Biochemist: The target is the Hypervirulence associated protein TUDOR domain-containing protein from Rhodospirillales.

Target sequence: MAKKHVQVGQVFQPVGAAKGRAWRVTETVTLLGIPHARVVSTEDDGVSKTLSCSVLIDSDHYKLIASAPLDGVAA

Starting minibinder: SSEEYIVTVKEDEDGNIKAKIKNEEKGASGIITFLKDKKGKYLYYIEKFNDESLLEPFVEIAQKLIKKGIKASDYTIILILN

Modelled complex:
């Protein structure tokens, strides 16, 4: 199986969203044994939400539109 | 100690179910949005919350609502977390 892995720096777009409505992963955290990702809006980094990672890897709901930067390059 | 959460569930125009969560004693609030995958399994995310220390309780509420079965009607309940 191809593994889906949510990483800091990835950008995801909700399927069917207007152009420019995307979310950047700023943190990953395990809560009650469930992997989660904190994301911020690429349009307004004051707007955030926390998703279980299973939402982000579900291609019916989100698609990856930018890969994570290489280690040591992210700023 | 136990914590009391007021949970108001509504279905939005897109068929997604939103649970507005409020803890009046702590002044905390947030929204859990439920989505379904292709198999009909509920997925969720948490948004518009104002207290990061309550993120684990919000995850627990999400899991409890999934376990109980989320109704496709508007309702309000009170959940007690320990």
């Amino acid at each position: 199986m191809a593994k889906k892995h949510v990483q800091v720096g990835q950008v995801f777009q909700p399927v069917g969203a207007a152009k420019g409505r995307a979310w950047r992963v700023t943190e990953t955290v395990t809560l009650l044994g469930i992997p989660h990702a904190r994301v911020v809006s690429t349009e307004d980094d004051g707007v955030s939400k926390t998703l279980s990672c299973s939402v982000l890897i579900d291609s019916d709901h989100y698609k990856l539109i930018a890969s994570a930067p290489l280690d040591g390059v992210a700023a | 100690s136990s914590e009391e959460y007021i949970v108001t569930v509504k279905e939005d125009e897109d068929g997604n179910i939103k649970a507005k969560i409020k803890n009046e004693e702590k002044g905390a609030s947030g929204i859990i949005t439920f989505l379904k995958d292709k198999k009909g399994k509920y997925l969720y995310y948490i948004e518009k919350f104002n207290d990061e220390s309550l993120l684990e309780p919000f995850v627990e509420i999400a899991q409890k609502l999934i376990k109980k079965g989320i109704k496709a009607s508007d309702y309000t309940i009170i959940l007690i977390l320990n």

Structural biologist: Every structure and binding outcome here is predicted rather than measured.

Biochemist: The first step is L35M+L55Y+V59F. The binder's strand residue Leu35 touches target His61; its helix residues Leu55 and Val59 meet target Leu31/Thr50 and Leu31/Leu32/His36, respectively. What's the predicted effect on binding?

Structural biologist: Strongly negative. No reliable complex emerges, perhaps because the aromatic rings crowd the helix contact. The starting design remains our reference.

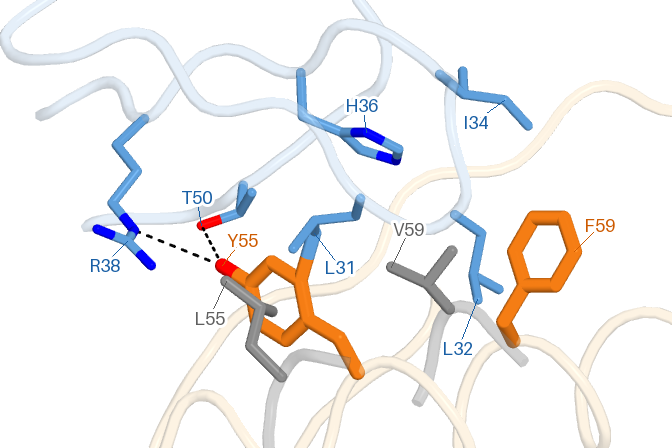
L55Y+V59F near target Leu31, Leu32, His36 and Thr50, with old side chains gray, new ones orange and target residues blue. Throughout, dashed lines are the polar contacts of just the one model drawn; the description keeps to bonds found in a majority of the models.

Biochemist: Binder Leu43, on a strand, contacts target Ser54, Val55 and Asp58, while helical Gln63 meets target Ile34. Would binding be better or worse after L43K+V59F+Q63M?

Structural biologist: Worse, the prediction suggests, with the binder's placement uncertain. Phe59 is again a suspect, but it never appears alone.

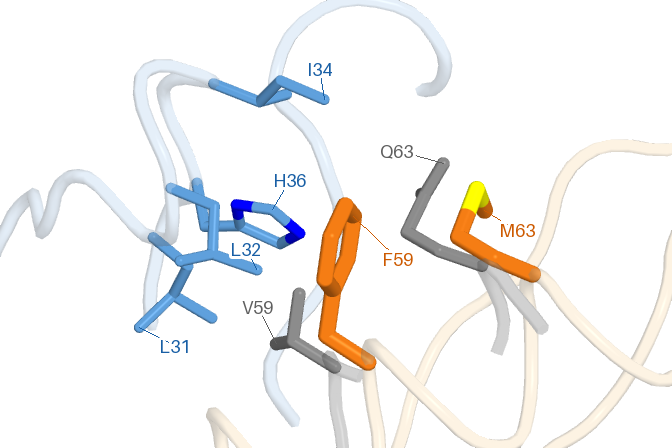
V59F+Q63M beside target Leu31, Leu32, Ile34 and His36.

Biochemist: In the binder's helix, Glu56 joins Leu55 against target Leu31. Up, down or flat: binding after L55I+E56P?

Structural biologist: Down in the prediction, without a dependable docking. Proline restricts the backbone and may distort this stretch.

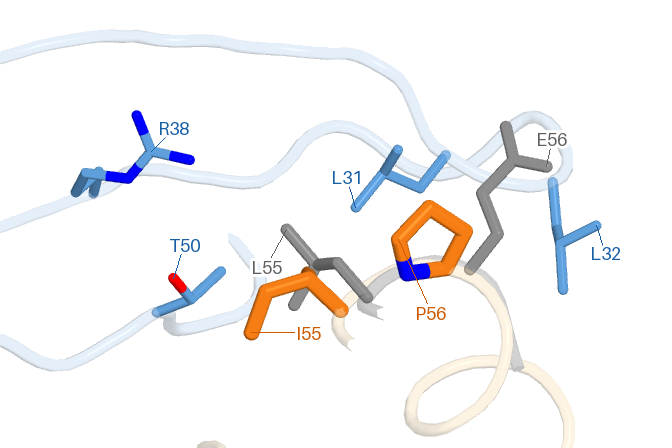
L55I+E56P beside target Leu31, Leu32 and Thr50.

Biochemist: Binder strand residue Asp37 lies near the target's like-charged Asp58, and Glu47 grazes target Ser48 and Lys49. D37P+E47D+E56R would impair recognition: true?

Structural biologist: True, predicted recognition is impaired, and no clear pose explains why. Any relief of charge repulsion seems outweighed.

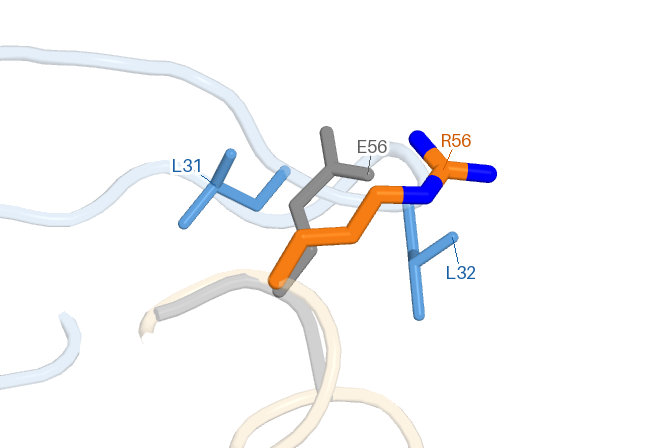
E56R beside target Leu31 and Leu32.

Biochemist: On the binder's strands, Val9 makes no lasting target contact, while Tyr45 rests against target Lys49 and Leu51. With V9I+Y45E, would binding suffer?

Structural biologist: No, predicted binding improves, and this becomes the reference. Glu45 keeps that packing, adding a salt bridge to target Lys49 and a hydrogen bond to target Tyr62. Those probably explain the gain, since Ile9 stays out of contact, though the replacements aren't separated.

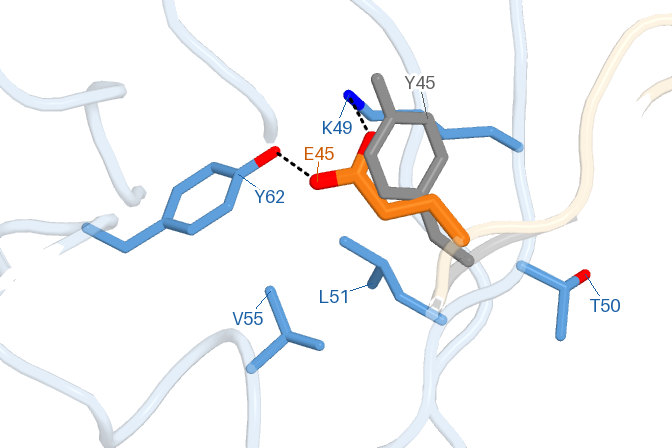
Y45E among target Lys49, Leu51 and Tyr62.

Biochemist: Next to Glu45, binder Ile46 pairs backbones with target Thr50; loop residue Lys48 has no regular partner. What does E45F+I46L+K48Q do to the strength of the complex?

Structural biologist: It greatly weakens the modelled complex. Leu46 keeps the backbone bond and Phe45 still packs, but the polar links to target Lys49 and Tyr62 vanish, which is the likeliest cost.

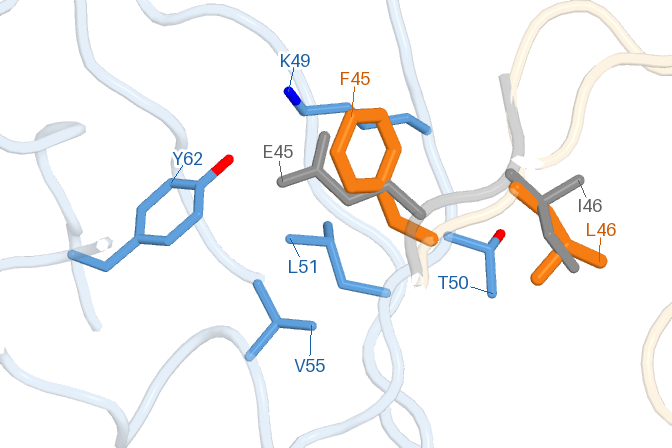
E45F+I46L near target Lys49, Thr50, Leu51 and Tyr62.

Biochemist: Binder Tyr44 packs against and hydrogen-bonds to target His36, and pairs backbones with target Ser52. What's the effect of Y44N+L55H, which also alters the helix contact with target Leu31 and Thr50?

Structural biologist: Very negative for predicted binding, with no convincing pose. Asparagine probably cannot match the ring's reach, and histidine puts polarity against a greasy leucine.

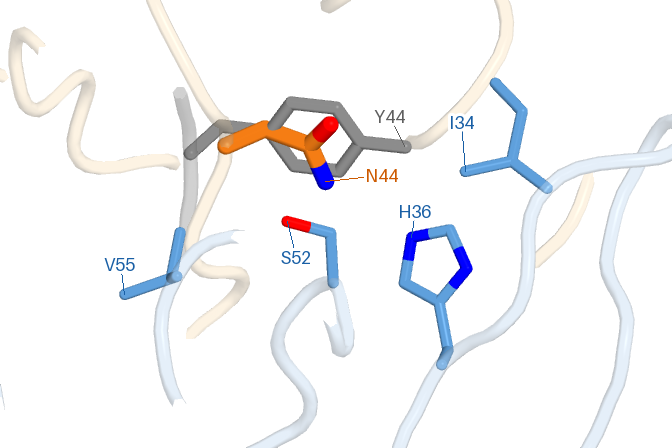
Y44N beside target His36 and Ser52.

Biochemist: The binder's loop residue Lys38 forms a salt bridge with target Asp60. Better or worse after K38Y+L43V+V59H, which also changes the packing residues Leu43 and Val59?

Structural biologist: Much worse, computationally, and the docking is unresolved. Tyrosine cannot supply that charge, and histidine may fit poorly against target Leu31 and Leu32.

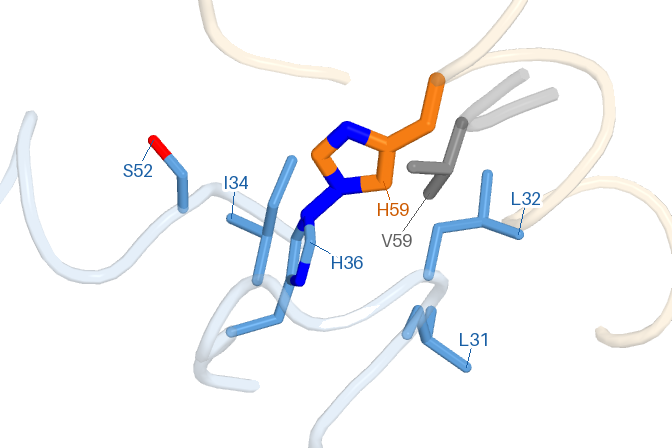
V59H near target Leu31, Leu32 and His36.

Biochemist: Binder Leu35 leans on target His61, and Glu47 only brushes target Ser48 and Lys49. Up, down or flat after L35A+E47Q?

Structural biologist: Predicted binding goes down. Ala35 still reaches His61 and Gln47 packs against Lys49, but binder Glu56 loses contact with target Leu32. Alanine may cover the histidine less well.

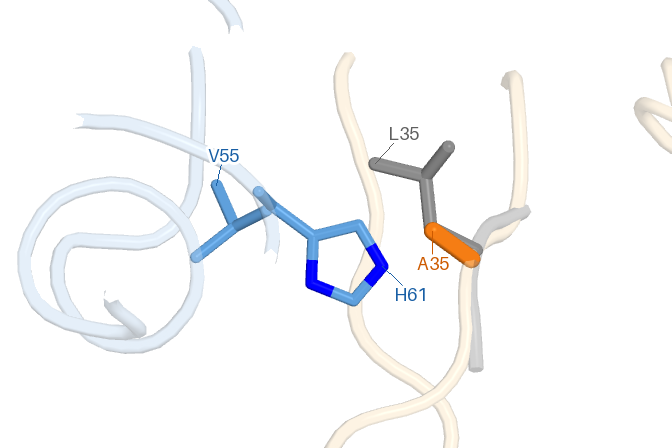
L35A beside target Val55 and His61.

Biochemist: L35M+E45L+E47W changes those same positions, plus the partner of target Lys49 and Tyr62. It would impair recognition: true?

Structural biologist: True, severely so in the prediction, which offers no trustworthy arrangement. Leucine cannot make Glu45's polar bonds, although the other replacements may contribute.

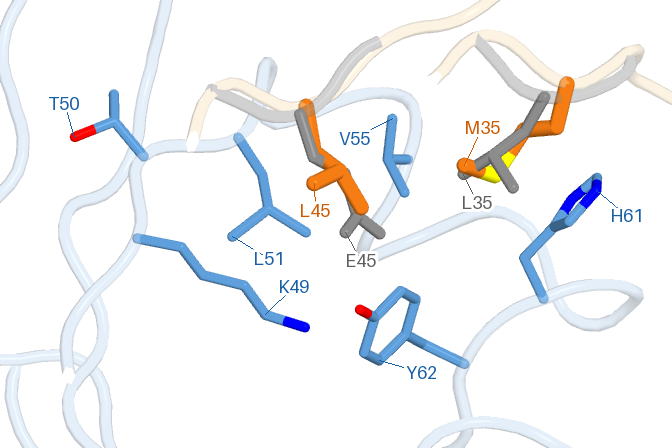
E45L+L35M near target Lys49, His61 and Tyr62.

Biochemist: Binder strand residue Tyr42 has no stable contact, and helical Glu60 touches target Leu32. Would binding suffer with Y42L+E45Y+E60K?

Structural biologist: Yes, it's expected to suffer badly, with no settled pose. Restoring Tyr45 removes the charge facing target Lys49, but the starting design docks with that tyrosine, so its companions probably matter too.

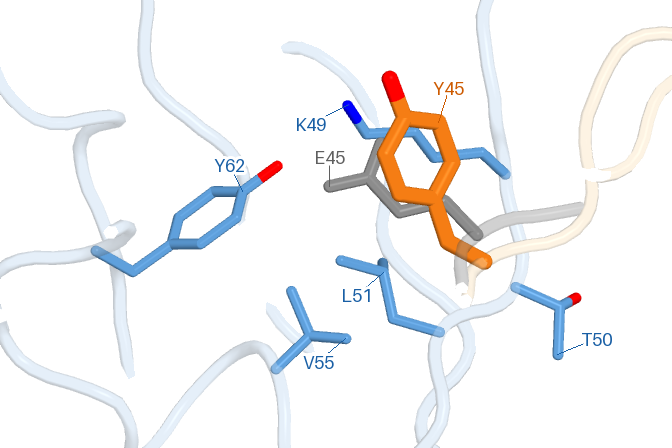
E45Y among target Lys49, Leu51 and Tyr62.

Biochemist: Binder Leu55 sits against target Leu31 and Thr50; helical Lys64 and loop residue Tyr75 lack persistent contacts. What does L55V+K64I+Y75E do to the complex?

Structural biologist: It strengthens the predicted complex and becomes the reference. Val55 keeps only Thr50, while binder Glu52 loses its salt bridge to target Arg38 and Glu56 leaves target Leu32. The contacts don't explain this gain.

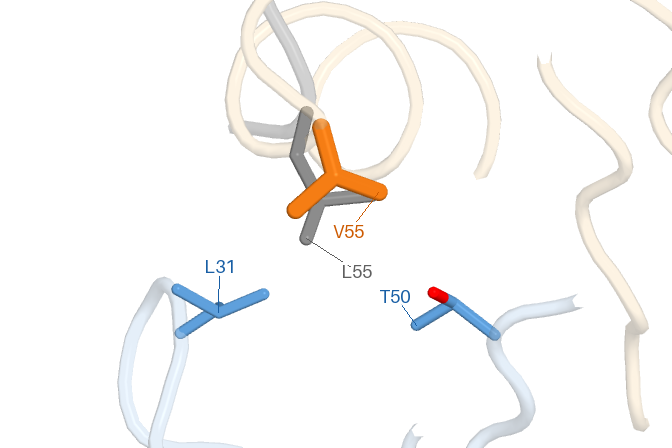
L55V beside target Leu31 and Thr50.

Biochemist: Binder Asp37 still sits near target Asp58, and Lys38 pairs with target Asp60. Better or worse after D37R+K38N?

Structural biologist: Worse, as modelled. Arg37 finds no partner, the salt bridge disappears, and binder Lys36 loses its backbone hydrogen bond to target His61. These losses plausibly outweigh removing the repulsion.

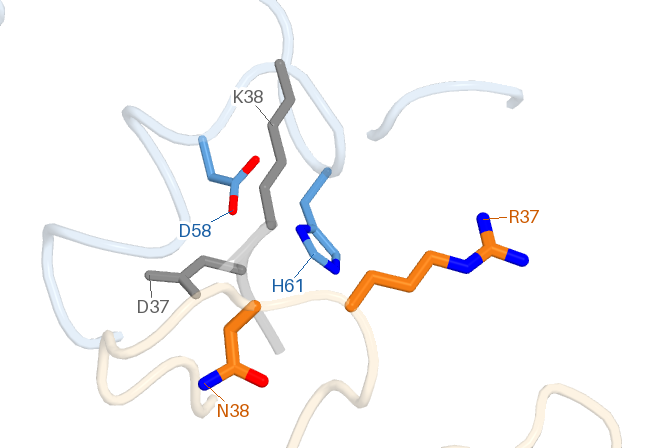
D37R+K38N near target Asp58 and His61, with the old binder overlaid on the new pose.

Biochemist: Binder Lys22 and Ile77 lie on strands and Thr76 in a loop, none consistently touching the target. Up, down or flat after K22E+T76K+I77L?

Structural biologist: Flat, by prediction, so the reference stays. The new residues don't engage the target either, though binder Lys38 loses its salt bridge.

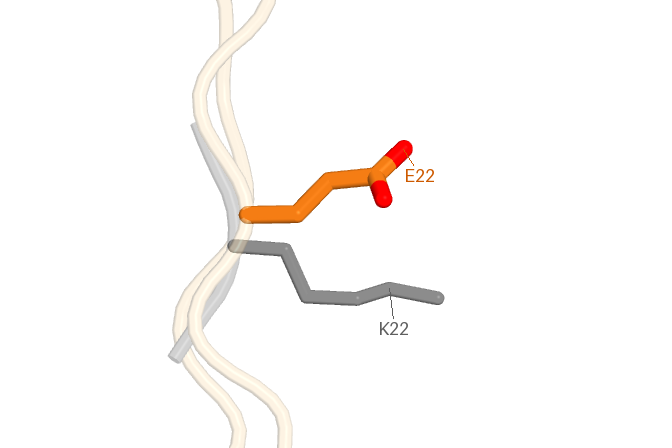
K22E, with no target residue close enough to draw.

Biochemist: Binder Lys38, Ile46 and Glu56 contact target Asp60, Thr50 and Leu31, respectively. K38H+I46V+E56K would impair recognition: true?

Structural biologist: True, predicted recognition falls sharply. His38 trades the salt bridge for hydrogen bonding, Val46 keeps its backbone bond but loses packing, and Lys56 shifts to target Leu32. Lost charge pairing and packing may be responsible, even though binder Glu52 regains target Arg38.

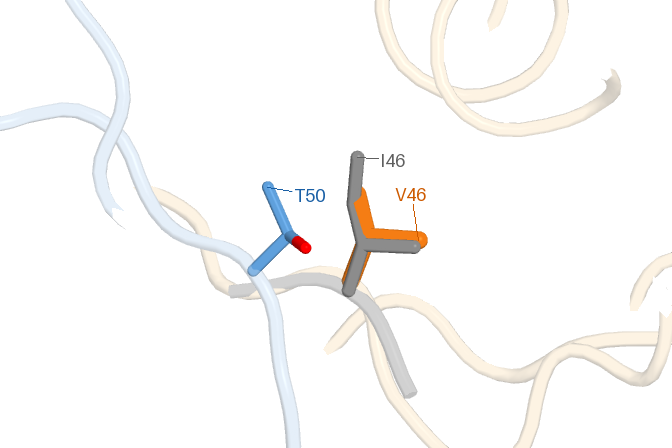
I46V beside target Thr50.

Biochemist: Binder Leu43 lies against target Ser54, Val55 and Asp58, and the binder's own Val55 against target Thr50. Would binding suffer with L43K+V55I?

Structural biologist: Yes, predicted binding suffers greatly. Yet Lys43 gains a salt bridge to Asp58, and Ile55 reaches target Leu31. Partly burying lysine may cost more than the bridge repays, or isoleucine may fit less comfortably.

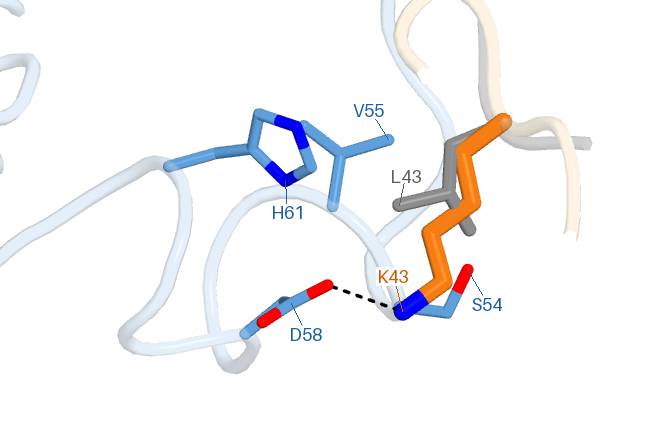
L43K near target Ser54, Val55 and Asp58.

Biochemist: Like Lys22, the binder's loop residue Phe49 and helix residue Pro57 make no sustained contact. What does K22E+F49L+P57K do to the complex?

Structural biologist: It strengthens the modelled complex, giving a new reference. The replacements stay off the target, but binder Glu52 recovers its bridge to target Arg38, and Glu56 moves from target Leu31 to Leu32, hydrogen-bonding to its backbone. K22E also appears in the neutral step, so I suspect the other two let the loop and helix settle differently.

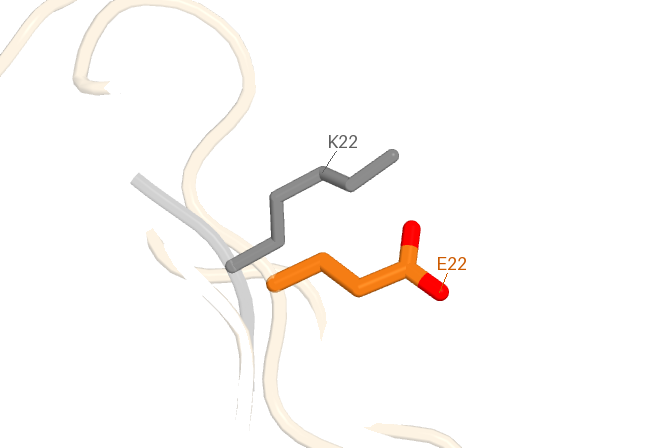
K22E, with no target residue within drawing range.

Biochemist: Binder Glu45 bonds to target Lys49 and Tyr62, while Glu47 and Glu60 just skim target Lys49 and Leu32, respectively. What's the effect of E45F+E47K+E60G?

Structural biologist: Strongly negative in the prediction. Phe45 packs against target Lys49 and Leu51 without the polar bonds, a likely penalty. Glycine could also loosen the helix.

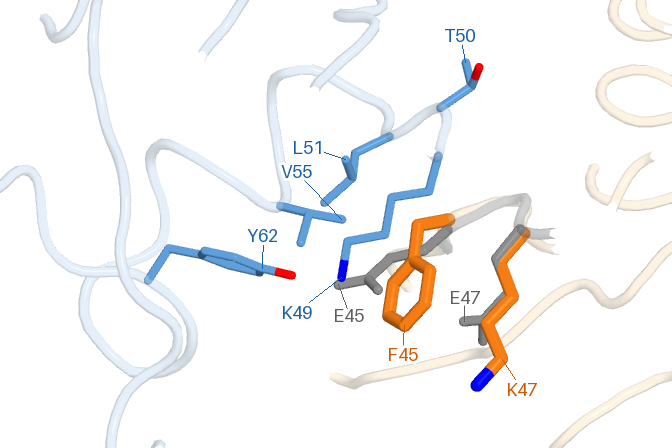
E45F+E47K near target Lys49, Leu51 and Tyr62.

Biochemist: Binder Asp37 now hardly reaches target Asp58, and Val55 touches target Leu31 and Thr50. Better or worse after D37N+E45Y+V55L?

Structural biologist: Worse, by prediction. Leu55 keeps those contacts and Asn37 stays marginal. Tyr45 packs but gives up the salt bridge and hydrogen bond, again pointing to glutamate's value.

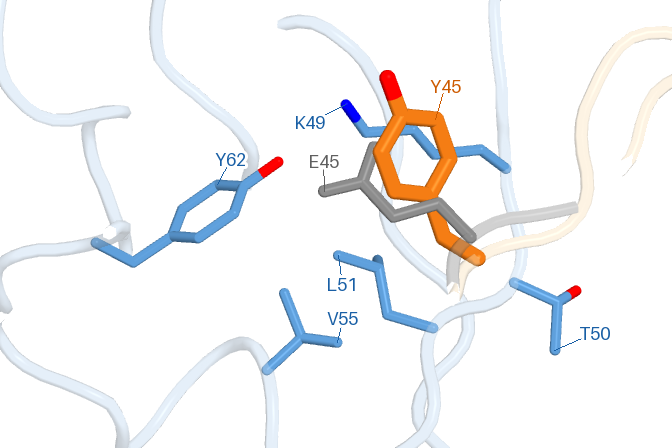
E45Y beside target Lys49, Leu51 and Tyr62.

Biochemist: Which design comes out best overall?

Structural biologist: The one carrying V9I+Y45E, L55V+K64I+Y75E and K22E+F49L+P57K. It has a confidently modelled interface and is predicted to bind far better than the start.

Its sequence: SSEEYIVTIKEDEDGNIKAKIENEEKGASGIITFLKDKKGKYLYEIEKLNDESLVEKFVEIAQILIKKGIKASDETIILILN

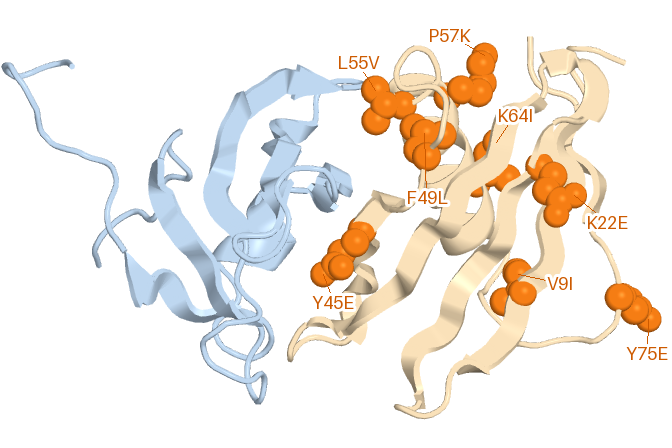
The final complex, with the target pale blue, the binder pale orange and side chains differing from the start as orange spheres.

Biochemist: So what does this target want from a binder?

Structural biologist: The predictions favor a binder strand with hydrophobic Leu43 against target Val55, aromatic Tyr44 on target His36, and Ile46 packing and pairing backbones with target Thr50. Acidic Glu45, facing target Lys49 and Tyr62, has the most consistent support: every step replacing it fares worse.

In the binder's helix, they favor compact valines at 55 and 59 around target Leu31, with Glu56 reaching target Leu32's backbone. At the edges, they favor Leu35 covering target His61, and complementary charges: Lys38 for target Asp60 and Glu52 for target Arg38.

They discourage rings at binder positions 55 and 59, lysine at 43, shrinking 35 or 44, and hydrophobic or aromatic residues at 45. Since every step combines replacements, each preference remains an inference.